Interviewer: The target is large ribosomal subunit protein uL29 from unclassified Chloroflexota: MKDMRRLSDNEIADQLRSAREELFDAKFRLATRQLKNFRSLPQTRRKIARLLHVMGERTTESESQSNG

The starting binder is: NPPPSPEEIKAYKEFLYDFLFLLSSIVNAALDIFEKLAKRAGGKARERLTRRLNRFLDFMDEIEKRVVEALEDPELAKEVVEEIKAAL

The two are predicted to dock like this:
């Protein structure tokens, strides 16, 4: 959470897209019995959750600054 | 109890892979739903949704951790498969 607040809005969007691609790839490798790093599933999901939360915080901050 | 045969280990592992894939599909769907709902939510509602998602992820992580342990330990595989079947 705190570490991701250093990222720009564009970097957050890029990391979110990349994390979703990583999750899709891990799931494909799981289906084909090729997945070696099982920790990638929960780690990537938690990363996505953090990125989505930070995106929401920045939207709220932007609206507040615009109003005030 | 004697250790399971190689054939039994293979069958247990196939079940565990299938179950892990099912769990992964459920969690991925939850993330997609969360993103859609969070996009429409105000700040307070979004924070509540995030907390609920994190609790759900904590719960699913514990289940998946046990499944992964069983995939990596043939002695454990039978026990975990039987636990899952009993819960379903």
């Amino acid at each position: 959470m705190k570490d991701m607040r250093r990222l720009s809005d564009n970097e957050i969007a890029d990391q979110l897209r990349s994390a979703r691609e990583e999750l899709f790839d891990a799931k494909f490798r799981l289906a084909t019995r090729q997945l070696k790093n099982f920790r990638s599933l929960p780690q990537t999901r938690r990363k996505i959750a953090r990125l989505l939360h930070v995106m929401g915080e920045r939207t709220t901050e932007s609206e507040s600054q615009s109003n005030g | 109890n004697p250790p399971p045969s190689p054939e039994e280990i293979k069958a247990y592992k196939e079940f565990l892979y299938d179950f892990l894939f099912l769990l992964s599909s459920i969690v991925n769907a939850a993330l997609d739903i969360f993103e859609k709902l969070a996009k429409r939510a105000g700040g307070k509602a979004r924070e509540r949704l995030t907390r609920r998602l994190n609790r759900f992820l904590d719960f699913m992580d514990e289940i998946e951790k046990r499944v992964v342990e069983a995939l990596e330990d043939p002695e454990l595989a039978k026990e975990v498969v039987e636990e899952i079947k009993a819960a379903l």

All structures and substitution effects here come from computational predictions, not measurements.

Binder Glu35, in helix 1, pairs with target Arg20 and touches Leu52, while binder Glu64, in helix 2, pairs with target Arg45. Does binding drop after E35D and E64V?

Designer: Yes, predicted binding drops sharply, and no reliable pose emerges. Valine cannot form a salt bridge, which may matter, but the two effects are inseparable.

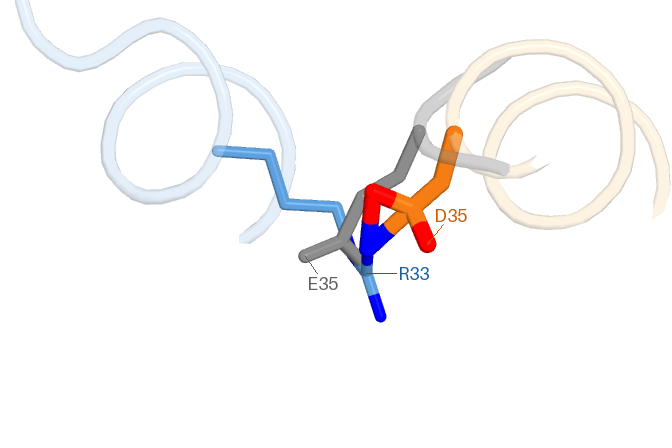
E35D near target Arg33, with the old binder overlaid on the new pose (old side chain gray, new orange, target blue). In every panel, a dashed line is a polar contact in that particular model; the text counts only contacts that most of the models share.

Interviewer: In binder helix 2, Leu57 rests against target Arg46, and binder Asp58 pairs with it. Should L57K with D58E help?

Designer: No, expect a steep decline, with no dependable pose. Lysine may repel that arginine, though D58E could contribute.

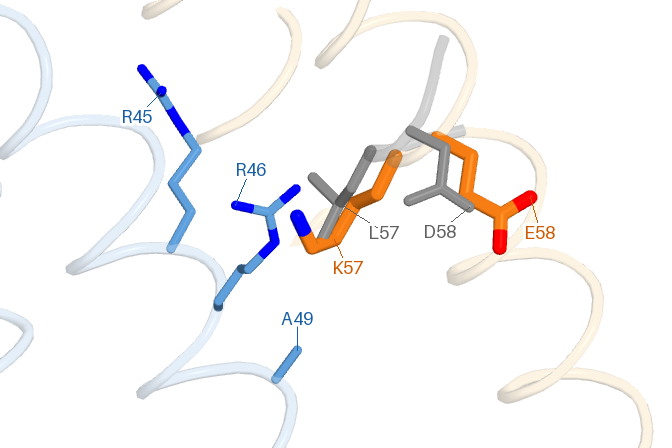
L57K and D58E with target Arg45, Arg46 and Ala49.

Interviewer: In helix 1, binder Glu14 pairs with target Arg33, and binder Leu20 touches target Leu30 and Phe38. What comes of E14D with L20E?

Designer: A predicted improvement, so both enter the baseline. Asp14 keeps the salt bridge, Glu20 retains only Leu30, and binder Leu57 gains a backbone hydrogen bond to target Arg46. These contacts don't clearly explain the gain.

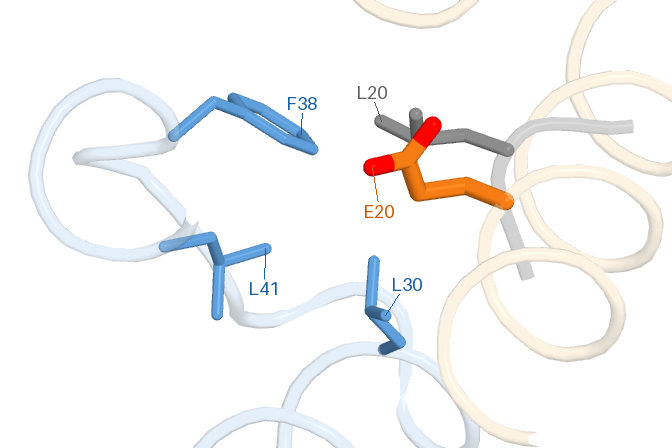
L20E with target Leu30, Phe38 and Leu41.

Interviewer: Binder Asp14 and Tyr17 contact target Arg33, while binder Asn28, along the same helix, grazes target Leu23 and Lys27. Is the D14E, Y17D, N28E mutant stronger or weaker?

Designer: Weaker, by prediction. Asp17 pairs with Arg33 and Glu28 with Lys27, but Glu14 trades its salt bridge for a backbone hydrogen bond. New charge pairs apparently don't offset the losses, including binder Leu71's contact with target Phe38.

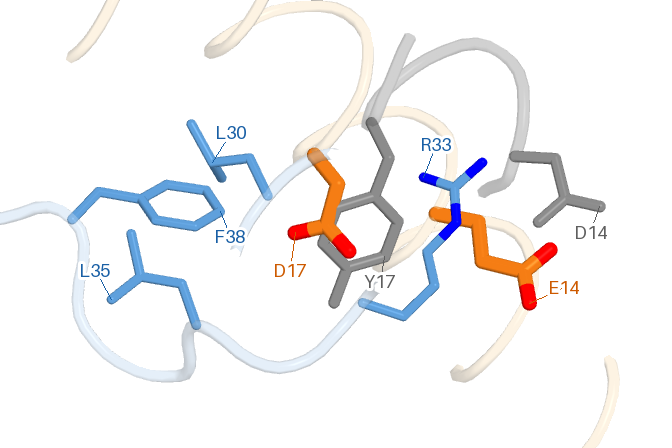
Y17D and D14E with target Leu30, Arg33, Leu35 and Phe38.

Interviewer: In helix 2, binder Thr50 hydrogen-bonds to target His53, and binder Asp61 pairs with target Arg46. Do T50L and D61Y make a poorer binder?

Designer: Yes, far poorer as modelled. Leu50 only skims target Leu52 and Gly56, and Tyr61 lies against target Pro42 and Arg46. Losing the polar interactions may be responsible.

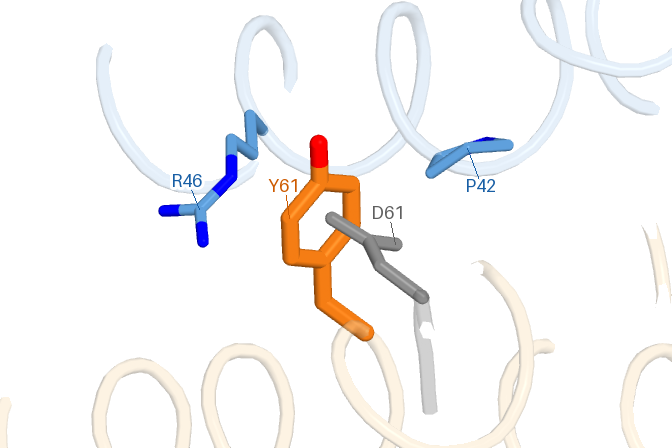
D61Y with target Pro42 and Arg46.

Interviewer: Binder Phe21, in helix 1, covers target Lys27, Leu30 and Ala31. In helix 2, the binder's own Arg46 hydrogen-bonds to target Gly56 and Thr60, and its Asn54 grazes target Arg46 and Ala49. Where does the F21M, R46S, N54Q mutant stand?

Designer: Behind the baseline in predicted binding. Met21 loses Lys27, while Ser46 and Gln54 scarcely reach the target. Reduced packing and lost hydrogen bonds could both contribute.

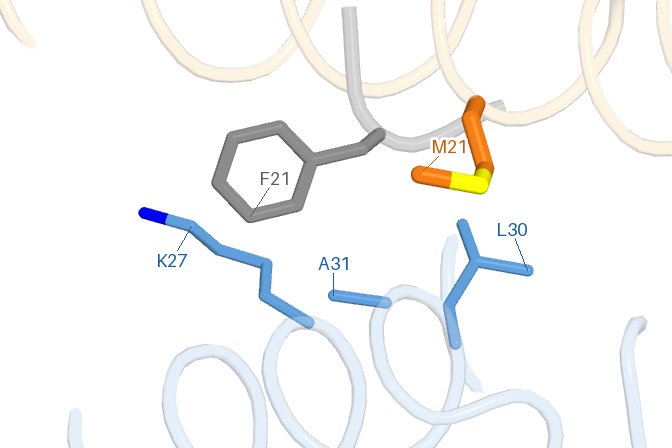
F21M with target Lys27, Leu30 and Ala31.

Interviewer: Binder Phe34, in helix 1, meets target Leu52, and binder Leu53, in helix 2, meets target Ala49. Does binding fall after F34H and L53I?

Designer: Yes, it is predicted to fall. His34 keeps Leu52, but Ile53 hardly reaches Ala49. Added polarity or altered branching may suit this nonpolar patch poorly.

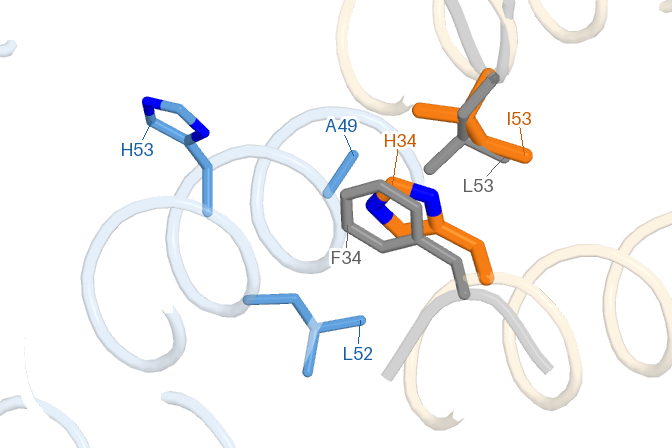
F34H and L53I with target Ala49, Leu52 and His53.

Interviewer: Binder Phe34 contacts target Leu52, which binder Ala38, a turn along, just brushes. Should F34V with A38T improve things?

Designer: No, expect a decline. Both new residues only graze Leu52; valine is probably too short to replace the ring.

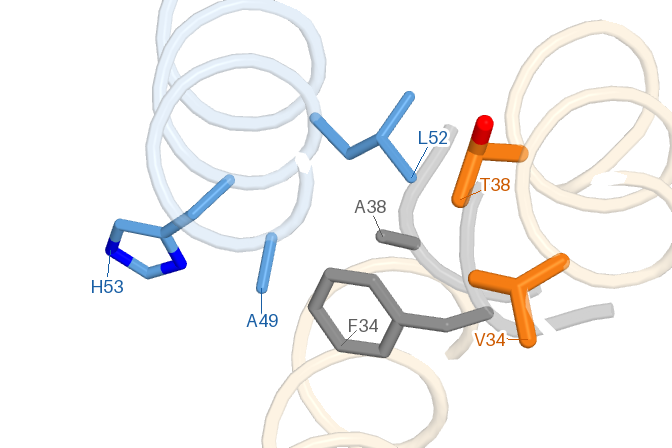
F34V and A38T with target Ala49, Leu52 and His53.

Interviewer: Binder Asn28 makes little contact with target Leu23 and Lys27. What does N28E do alone?

Designer: It improves predicted binding and joins the baseline. Glu28 forms a salt bridge with Lys27, the likely source of the gain. The earlier mutant containing it therefore probably suffered from D14E, Y17D or both.

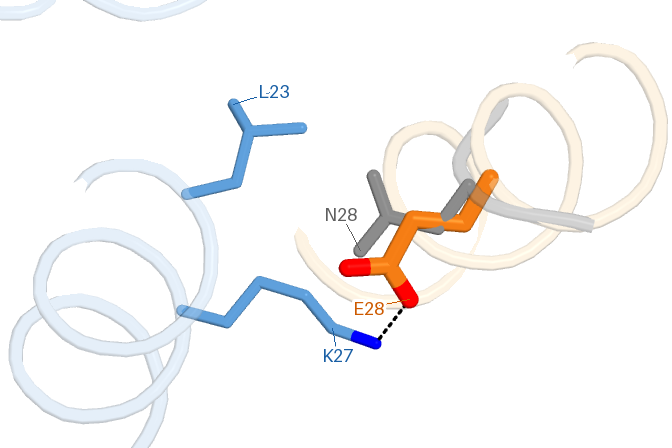
N28E with target Leu23 and Lys27.

Interviewer: Binder Asp14 pairs with target Arg33, while binder Phe21 and Phe34 cover the patches around target Leu30 and Leu52. Is the D14Y, F21L, F34V mutant stronger or weaker?

Designer: Much weaker, the prediction suggests. Tyr14 touches Arg33 without a salt bridge, Leu21 keeps the same partners, and Val34 nearly loses Leu52. Lost charge and thinner packing are plausible causes.

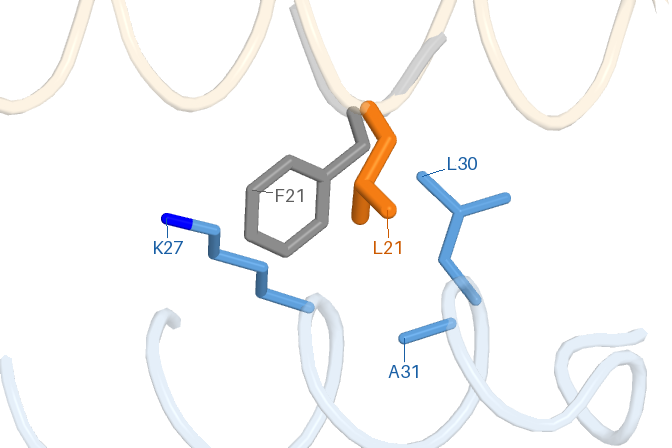
F21L with target Lys27, Leu30 and Ala31.

Interviewer: Binder Leu31, in helix 1, sits against target Ile48 and Ala49; binder Asp14 and Leu57 contact target Arg33 and Arg46, respectively. Is the D14W, L31Y, L57E mutant poorer?

Designer: Yes, it is predicted to be far poorer, with no trustworthy pose. Tyrosine might crowd the nonpolar site, but any of the three could hurt.

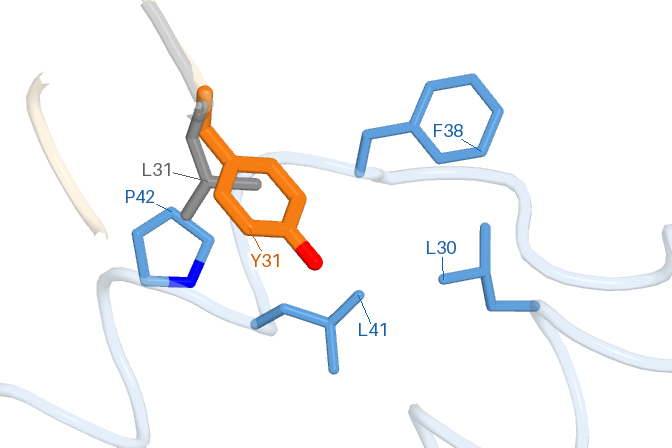
L31Y with target Leu30, Phe38, Leu41 and Pro42, the old binder overlaid on the new pose.

Interviewer: Binder Glu28 and Glu35 pair with target Lys27 and Arg20, flanking binder Leu31 on target Ile48 and Ala49. Where do E28I, L31V and E35M leave the design?

Designer: Far behind in predicted binding, without a settled pose. Removing the helpful Glu28 charge while shortening Leu31 may be too costly.

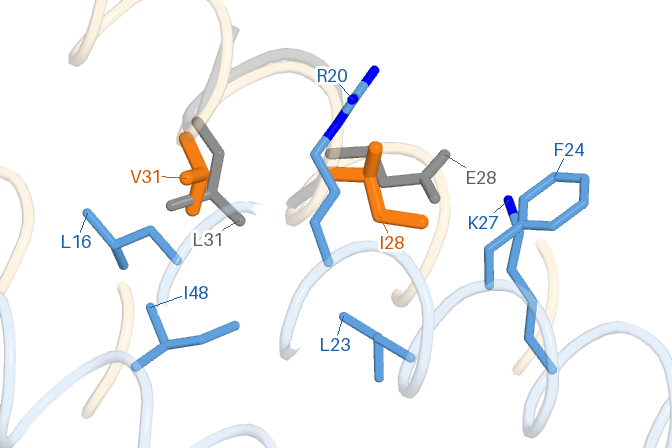
E28I and L31V with target Arg20, Leu23, Lys27 and Ile48, the old binder overlaid on the new pose.

Interviewer: Binder Phe34 touches target Leu52 and His53. In helix 2, binder Glu47 grazes that histidine, and binder Glu64 pairs with target Arg45. Does binding decrease with F34W, E47L and E64W?

Designer: Yes, computed binding decreases greatly. Trp34 only brushes Leu52, and Leu47 stays marginal. Trp64 reaches target Phe38, Arg39 and Pro42, which apparently cannot compensate for the lost packing and salt bridge.

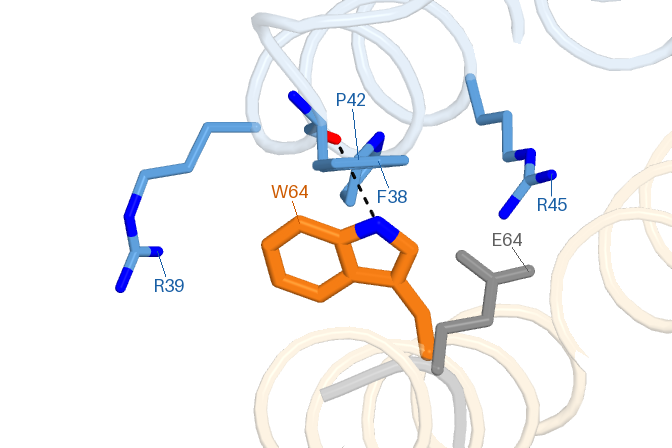
E64W with target Phe38, Arg39, Pro42 and Arg45.

Interviewer: Binder Asp18 and Glu35, in helix 1, pair with target Arg33 and Arg20; binder Val68, in helix 2, touches target Phe38. Should D18Y, E35V and V68I help?

Designer: No, expect a large decline. Tyr18 finds no lasting partner and Val35 touches only target Leu52, although Ile68 adds target Arg39 and Pro42. Removing two acids facing this basic surface may explain it.

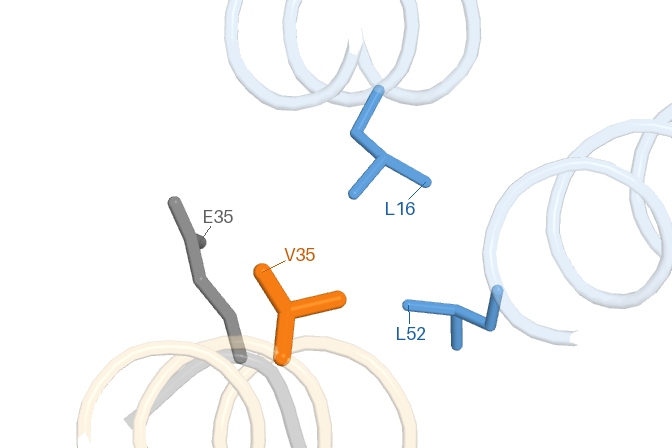
E35V with target Leu16 and Leu52, the old binder overlaid on the new pose.

Interviewer: What results from just F34W and E47L, at the binder positions facing target Leu52 and His53?

Designer: A predicted reduction. Trp34 again makes scant contact, perhaps fitting poorly, and Leu47 remains peripheral. The decline is milder without E64W, suggesting that binder Glu64 is worth keeping.

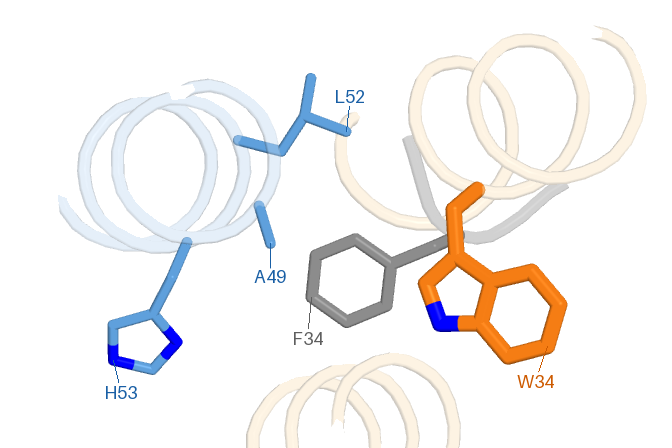
F34W with target Ala49, Leu52 and His53.

Interviewer: Along helix 1, binder Glu20 touches target Leu30, binder Ser24 contacts target Lys27 and Arg45, and binder Glu35 pairs with target Arg20. Is the E20L, S24H, E35G mutant stronger or weaker?

Designer: Stronger, as predicted binding goes, so all three enter the baseline. Leu20 regains target Phe38, and His24 keeps a hydrogen bond to Arg45 while adding Leu30. Gly35 gives up its salt bridge, so that pair seems dispensable here. Fuller packing may explain the gain, though no substitution is isolated.

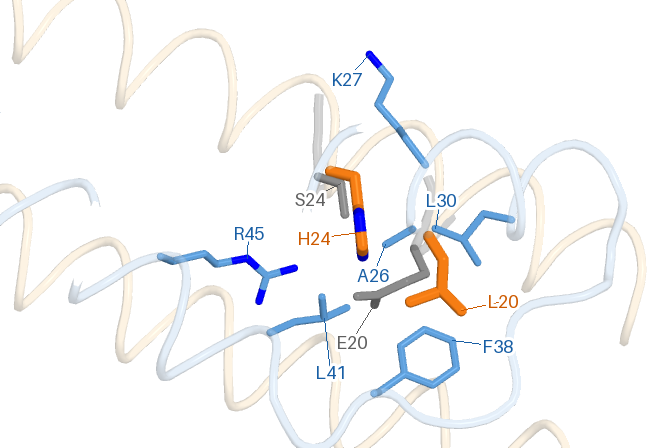
S24H and E20L with target Lys27, Leu30, Phe38 and Arg45.

Interviewer: Binder Leu31 lies against target Ile48 and Ala49, and binder Ala41, in a loop, grazes target Thr60. Do L31R and A41S give a poorer binder?

Designer: Yes, a much poorer one is predicted, with no reliable pose. A positive charge probably suits neither this nonpolar site nor the target arginines nearby.

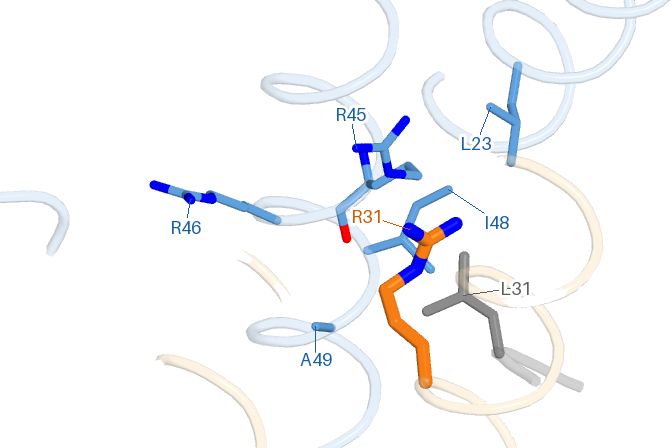
L31R with target Leu23, Arg45, Arg46, Ile48 and Ala49.

Interviewer: Binder Thr50 hydrogen-bonds to target His53. Where does T50Y stand?

Designer: About level in predicted binding, so the baseline stays. Tyr50 rests on target Ala49, Arg50 and His53, and binder Glu47 takes over the hydrogen bond, but binder Phe34 loses Ala49. Gains and losses seem to cancel.

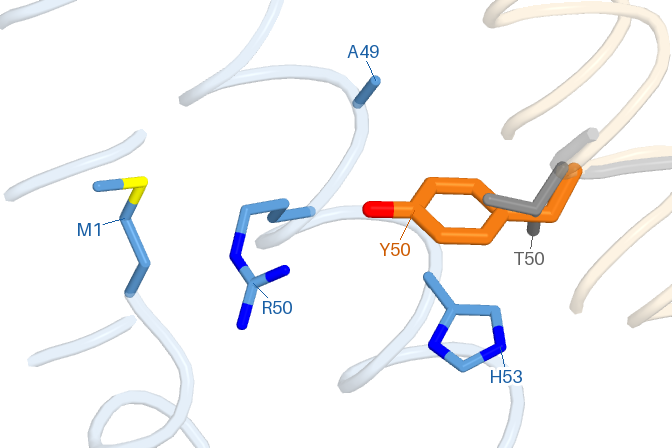
T50Y with target Met1, Ala49, Arg50 and His53.

Interviewer: Which design is best overall?

Designer: The one carrying E14D, S24H, N28E and E35G, with Leu20 restored, is predicted to bind far better than the start: NPPPSPEEIKAYKDFLYDFLFLLHSIVEAALDIFGKLAKRAGGKARERLTRRLNRFLDFMDEIEKRVVEALEDPELAKEVVEEIKAAL

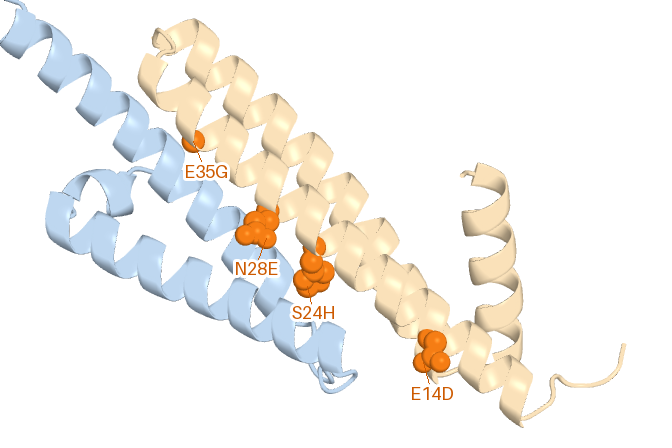
The final complex, with the target pale blue, the binder pale orange and changed side chains as orange spheres.

Interviewer: What does this target want from a binder?

Designer: The predictions favor acids facing its basic residues: binder Asp14 and Asp18 at target Arg33, binder Glu28 at target Lys27, binder Asp32 at target Arg20, and binder Asp58, Asp61 and Glu64 around target Arg45 and Arg46. Glu28 has the cleanest support.

They also favor well-fitted packing: binder Tyr17, Leu20, Phe21 and His24 over target Leu30, Ala31 and Phe38, and binder Leu31, Phe34 and Leu53 over target Ile48, Ala49 and Leu52. Binder Leu57 and Arg46 appear worth keeping, while position 50 accepts threonine or tyrosine and position 35 can be glycine.

They disfavor new positive charges near the target's arginines, aromatic replacements for the paired acids, and replacing binder Leu31 or Phe34, although these warnings rest on mutants with several substitutions.